# A helical minibinder for a Flavobacterium transglutaminase domain-containing protein

## The starting design

The starting design is a 66-residue minibinder whose two helices, joined by a short loop, lie against a transglutaminase domain-containing protein from Flavobacterium.

Target sequence: MLTKIALDLGIGDWNSLLEHVRDLPYGRNANRRDLSLVLTEAKGSCSSKHALLKAIADENYIPAKLILGVYRMSRRNTPGIGNTLENSGLDFIPEAHCYLDLGGFKFDFTAANSDFSKLKADILHEIEIEPDQVSDFKVKFHQNFVRDWIASEKIALDYDQVWKLRENCIARLSDNTTFSSDLDKV

Starting binder sequence: KLTEEQKKLIKNPIEGLETNLKLIEKAMKKAKKDGKITKEEKKEFKKIKKDKKKLIKELEKILEEN

All structures here are computer models, and every effect on binding is predicted from them rather than measured.

Helix 1 makes most of the contact. Near its beginning, binder Asn12 hydrogen-bonds to target Asn60, while Pro13 and Leu17 rest on target Tyr61 and Pro63, respectively. Binder Glu15 and Thr19 meet the target's Trp14 and Asn15, and Asn20 reaches between target Trp14, Pro63 and Leu102.

Further along, binder Leu23, Ile24, Ala27 and Met28 cover a hydrophobic patch formed by the target's strand residues Phe105 and Phe107. Salt bridges join binder Lys30 to target Asp115, and Glu41 in helix 2 to target Lys120.

Each variant makes one replacement in the incumbent, the best design up to that point, and is compared with it.

## E41D

E41D underperforms the starting design in silico. Binder Glu41, early in helix 2, forms a salt bridge with target Lys120, whereas Asp41 has no persistent contact with the target. Aspartate keeps the negative charge but is one methylene shorter, so it probably cannot reach the lysine. The starting design remains the incumbent.

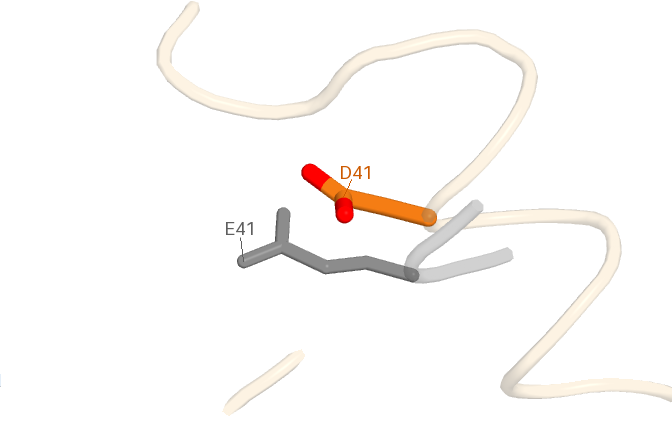
E41D, with the old binder laid onto the new pose and no target residue near enough to draw; close-ups show the old side chain in gray, the new one in orange and target residues in blue. Dashes in these pictures mark polar contacts in a single prediction; a bond that most other predictions lack is treated as absent in the text.

## F45W

F45W is predicted to be neutral. Binder Phe45, in helix 2, only grazes target Phe105, and the larger tryptophan ring settles against it. Elsewhere, the salt bridge from binder Lys30 to target Asp115 disappears. The gain and the loss may cancel, or both may matter little. The replacement is not kept.

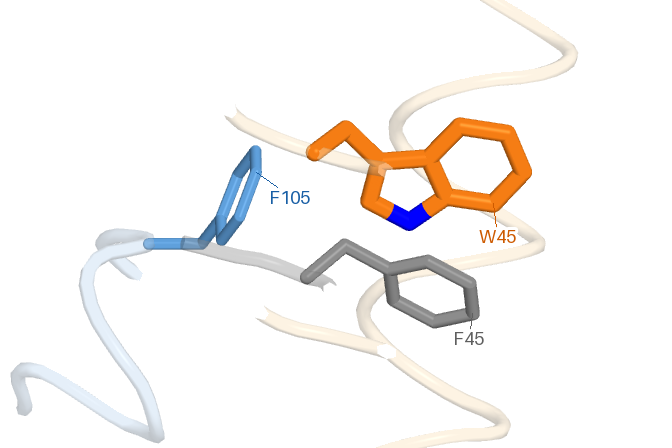
F45W beside target Phe105.

## E44L

The E44L variant outperforms the incumbent in silico. Binder Glu44, in helix 2, has no lasting contact with the target, but leucine lies against target Gly104 and Phe105. One turn along, binder Ile48 also gains contact with target Gly103.

Glycines leave the backbone exposed, and next to a phenyl ring they offer a surface that suits a nonpolar side chain better than a carboxylate. The improvement probably comes from helix 2 covering that surface. E44L is carried forward.

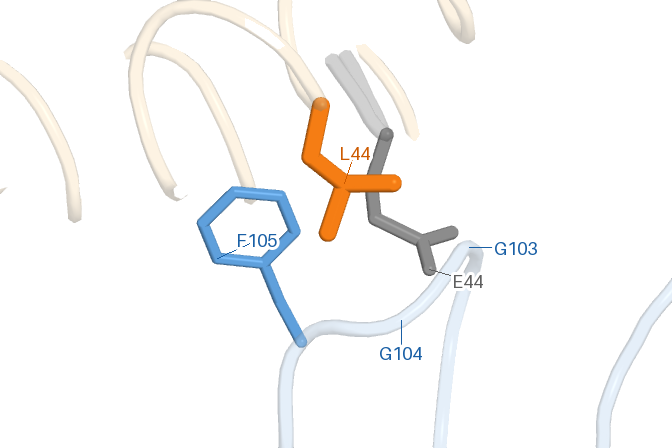
E44L with target Gly103, Gly104 and Phe105.

## A27L

A27L is predicted to be strongly deleterious. Binder Ala27, in helix 1, sits against target Phe107, and leucine touches both Phe105 and Phe107. Three turns away, however, binder Glu15 loses its packing on target Trp14 and its hydrogen bonds to the backbone of Trp14 and Asn15.

A likely reading is that the space suits a methyl group, and that a larger side chain shifts the whole helix. Extra local contact can come at the expense of the overall fit. Ala27 stays.

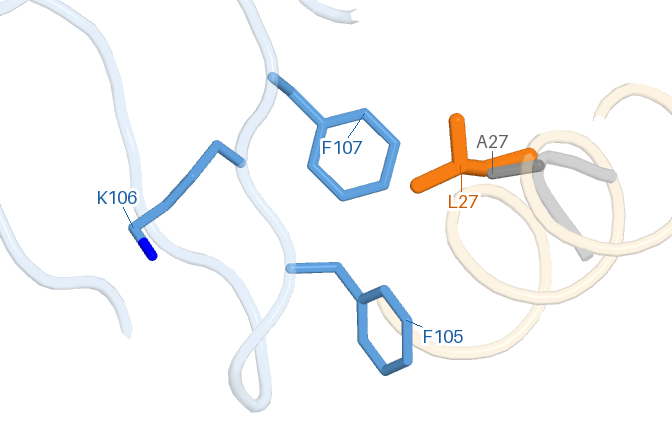
A27L with target Phe105, Lys106 and Phe107.

## N20Q

N20Q underperforms by a wide margin in silico. Binder Asn20, in the middle of helix 1, hydrogen-bonds to the side chain of target Trp14 and the backbone of Pro63, and lies against Leu102. Glutamine keeps the Pro63 and Leu102 contacts but loses the bond to Trp14.

Both residues carry an amide, so the difference appears to be geometric: with an extra methylene, the group no longer bridges the two partners. The variant is set aside.

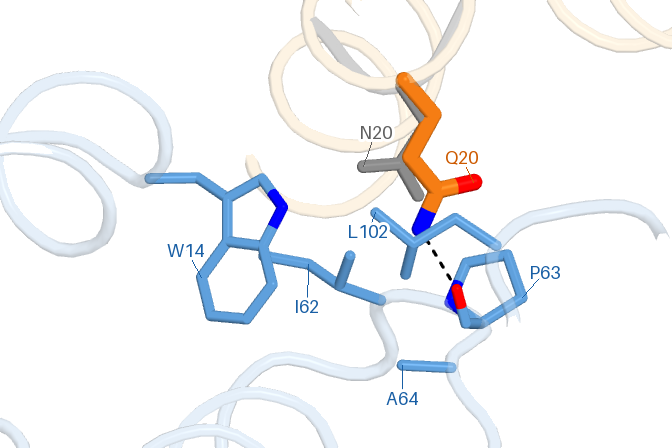
N20Q among target Trp14, Ile62, Pro63, Ala64 and Leu102.

## F45I

For F45I, the predicted effect is strongly deleterious. Phenylalanine and isoleucine at this helix 2 position both make only glancing contact with target Phe105, so the contacts do not explain the result. Since tryptophan is tolerated here, in the starting design, the position may need an aromatic ring, perhaps to support the binder's own helix packing. Phe45 is retained.

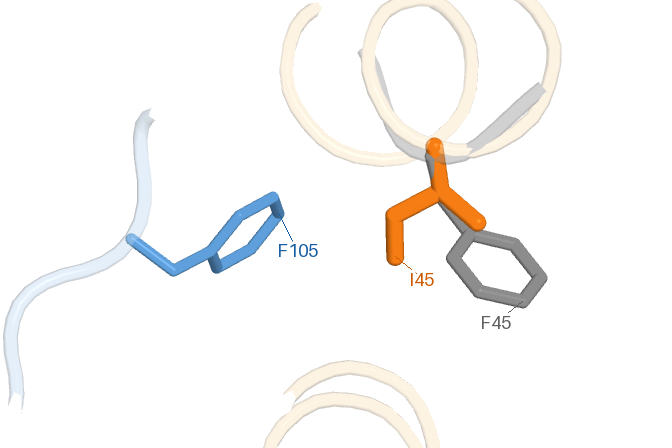
F45I beside target Phe105.

## N20L

The N20L variant falls far below the incumbent in silico. It yields no reliable pose, so no contacts can be assigned to the leucine. Leucine is close to asparagine in size, but its side chain cannot hydrogen-bond to target Trp14 or the Pro63 backbone. Together with N20Q, this suggests that the site needs both the amide and its exact reach. The incumbent keeps Asn20.

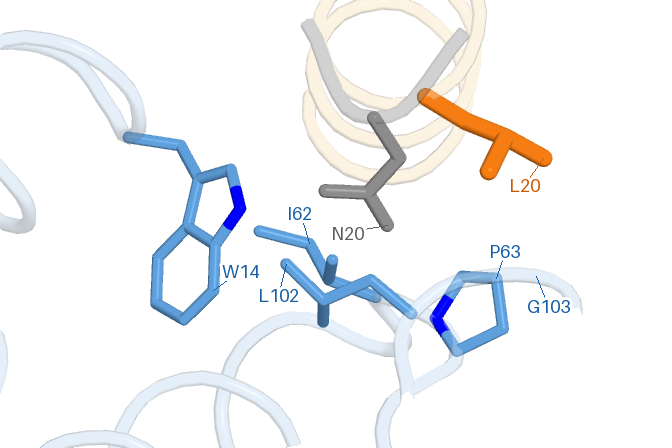
N20L with target Trp14, Ile62, Pro63, Leu102 and Gly103.

## E41D on the E44L background

With Leu44 present, E41D is predicted to be neutral. In this incumbent, binder Glu41 lies against target Phe105 as well as pairing with Lys120. Aspartate again loses the salt bridge, but it keeps the Phe105 contact. Binder Ile48 also stops touching Phe105.

The same replacement is costly in the starting design. One possible explanation is that Leu44 now helps seat helix 2, making the salt bridge less important. With nothing gained, Glu41 stays.

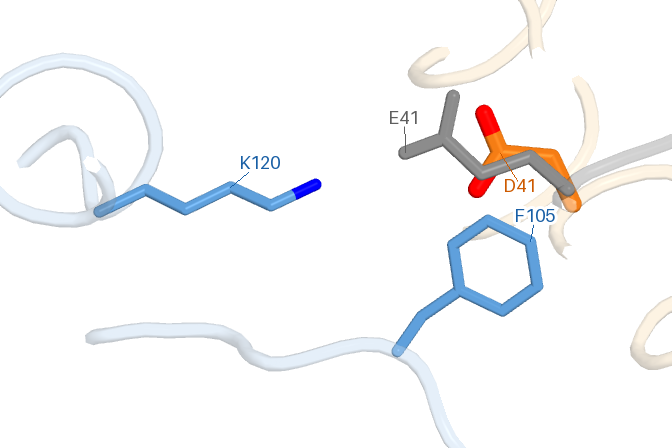
E41D with target Phe105 and Lys120.

## L9E

L9E performs about as well as the incumbent in silico. Binder Leu9, near the start of helix 1, leans on target Tyr61, and glutamate makes no steady contact in its place. This hydrophobic contact seems to contribute little, perhaps because it lies at the rim of the interface. Leu9 is left in place.

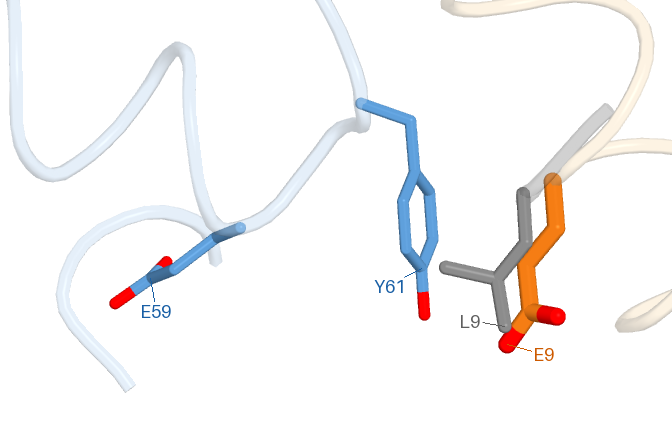
L9E near target Glu59 and Tyr61.

## T19L

A large deleterious effect is predicted for T19L. Binder Thr19, in helix 1, fits against target Trp14 and Asn15, while the leucine variant cannot be placed on the target with confidence. Leucine is bulkier and lacks threonine's hydroxyl, so it may crowd this partly polar spot and disturb the neighboring Asn20. Without a dependable pose, that remains a guess. Thr19 is kept.

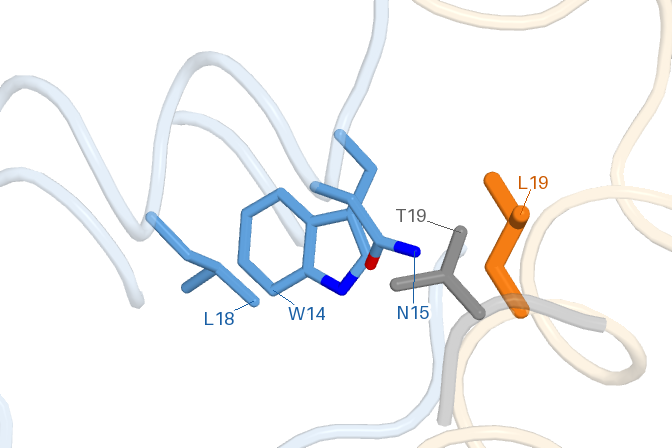
T19L with target Trp14, Asn15 and Leu18.

## K52W

K52W outperforms the incumbent by a wide margin in silico. Binder Lys52, in helix 2, has no consistent contact with the target, whereas tryptophan rests on target Pro63 and Gly103. Binder Ile48 gives up its contact with target Phe105, evidently at an affordable cost.

A broad, flat indole is well suited to covering a proline ring and the bare backbone of a glycine. Helix 1 already meets target Pro63 through Leu17 and Asn20, so the gain plausibly comes from both helices closing around this loop residue. The incumbent is now E44L/K52W.

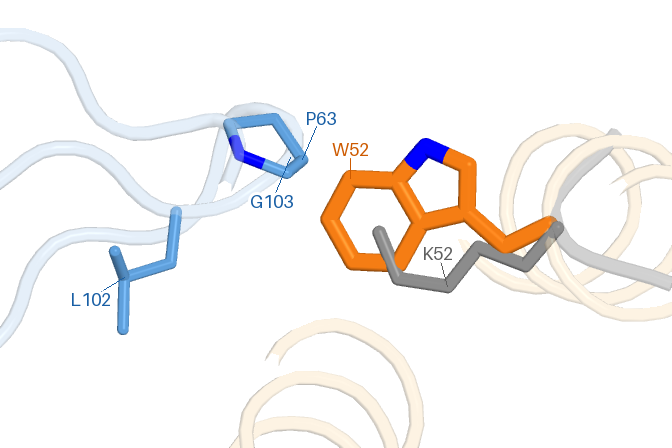
K52W with target Pro63, Leu102 and Gly103.

## K36E

K36E makes no appreciable difference in silico. Binder position 36 lies in the loop between the helices, and neither lysine nor glutamate engages the target there. That separation probably explains why even a charge reversal is tolerated. The replacement is not adopted.

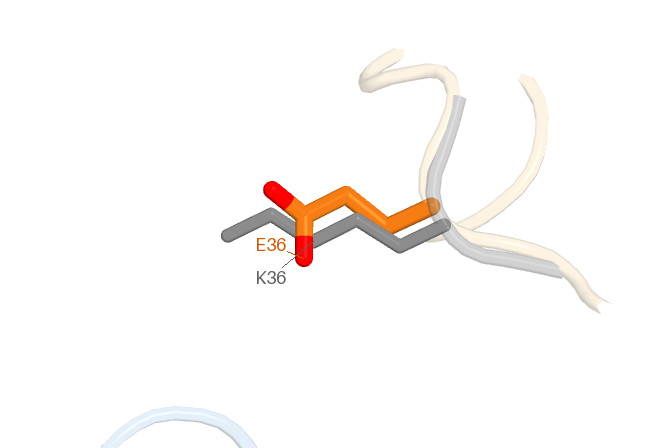
K36E, with no target residue close enough to be drawn.

## E15D

The prediction for E15D is neutral. Binder Glu15, in helix 1, lies against target Asp13 and Trp14 and hydrogen-bonds to the backbone of Trp14 and Asn15. The shorter aspartate keeps the bond to the Trp14 backbone but loses the packing and the bond to Asn15.

Both acids sit near the like charge of target Asp13, so any repulsion remains. The surviving hydrogen bond may be enough to hold this edge. The incumbent keeps Glu15.

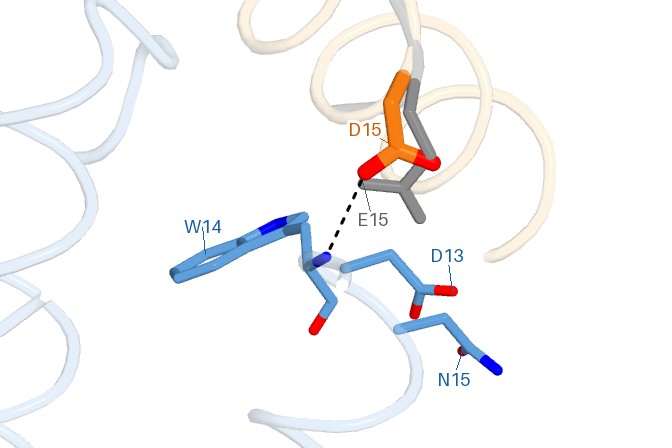
E15D with target Asp13, Trp14 and Asn15.

## L17Q

L17Q is predicted to be deleterious. Binder Leu17, in helix 1, sits firmly on target Pro63, which glutamine only brushes. Binder Trp52 also loses its contact with target Gly103. A polar amide is a poor match for the nonpolar proline ring, and the second loss suggests that Leu17 helps position the tryptophan. Leu17 stays.

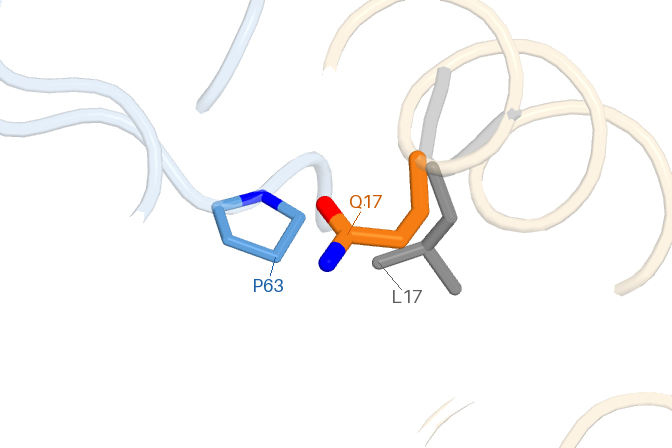
L17Q beside target Pro63.

## K30R

The K30R variant is on a par with the incumbent in silico. Lysine and arginine at this position, late in helix 1, both form a salt bridge with target Asp115. Either long, positive side chain appears to serve, and the guanidinium group brings no evident advantage. Lys30 is retained.

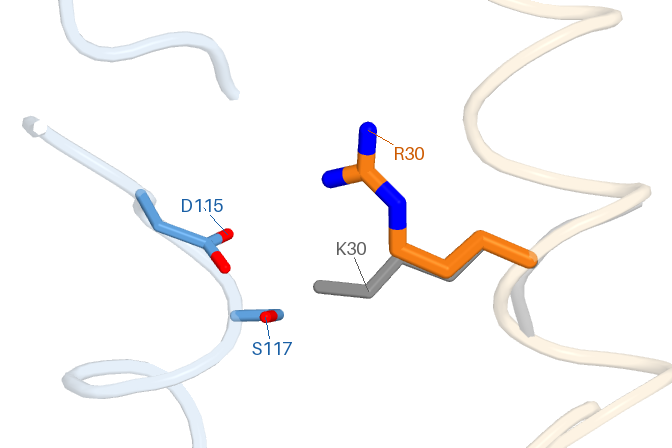
K30R with target Asp115 and Ser117.

## P13T

P13T is predicted to be beneficial. Binder Pro13, early in helix 1, rests on target Tyr61. Threonine preserves that contact and adds a hydrogen bond to the backbone of target Asn60, while binder Leu9 gains contact with Asn60 too.

Unlike proline, threonine can donate hydrogen bonds, and its methyl group still offers a nonpolar surface. That combination probably suits this spot, where the target presents a backbone carbonyl beside an aromatic ring. P13T is carried forward.

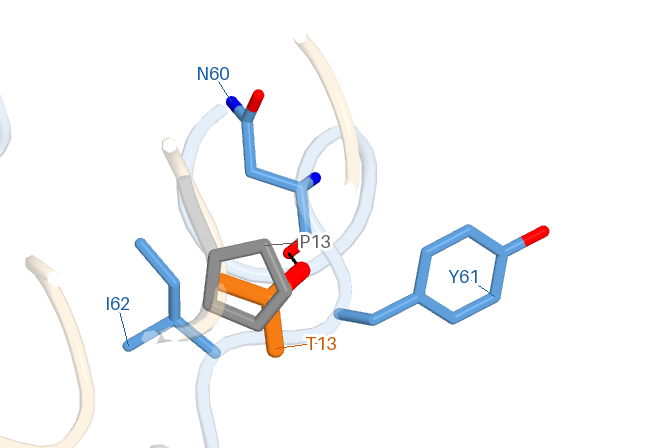
P13T with target Asn60, Tyr61 and Ile62.

## The resulting design

The best design overall is P13T/E44L/K52W. It far outperforms the starting design in silico, and its interface is modelled with confidence.

Final binder sequence: KLTEEQKKLIKNTIEGLETNLKLIEKAMKKAKKDGKITKEEKKLFKKIKKDWKKLIKELEKILEEN

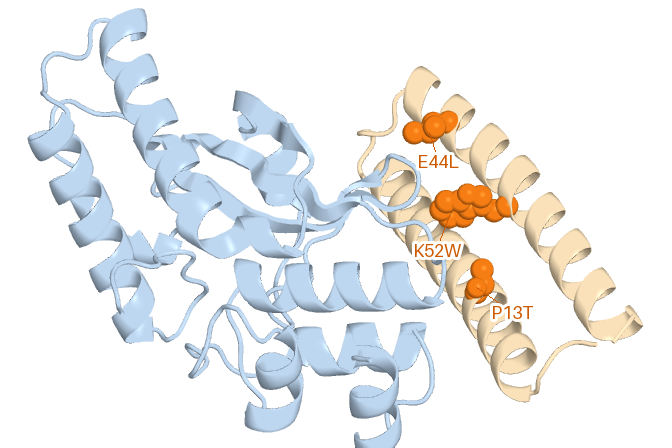
The whole final complex, with the target in pale blue, the binder in pale orange and the side chains that differ from the start as orange spheres.

## What the predictions favor

The predictions favor a closely fitted helix 1. Binder position 20 needs asparagine to bridge target Trp14 and the Pro63 backbone, with the compact Thr19 beside it and a small Ala27 against target Phe107. Leu17 supplies nonpolar cover for target Pro63, and threonine at position 13 meets both the Asn60 backbone and Tyr61. Binder Leu23, Ile24 and Met28 cover the target's phenylalanines, although their individual contributions are untested.

On helix 2, the models prefer hydrophobic side chains in place of two charged residues that make no steady contact: leucine at 44 against target Gly104 and Phe105, and tryptophan at 52 over target Pro63 and Gly103. Position 45 does best with an aromatic ring.

The edges are more forgiving. Binder positions 9 and 36 accept glutamate, 15 takes either acid, and 30 takes lysine or arginine. Glutamate is the safer choice at 41, since aspartate is tolerated only in the design carrying Leu44.

The changes to avoid, by these predictions, are added bulk at binder positions 19 and 27, a longer or nonpolar side chain at 20, a polar one at 17, and loss of the ring at 45.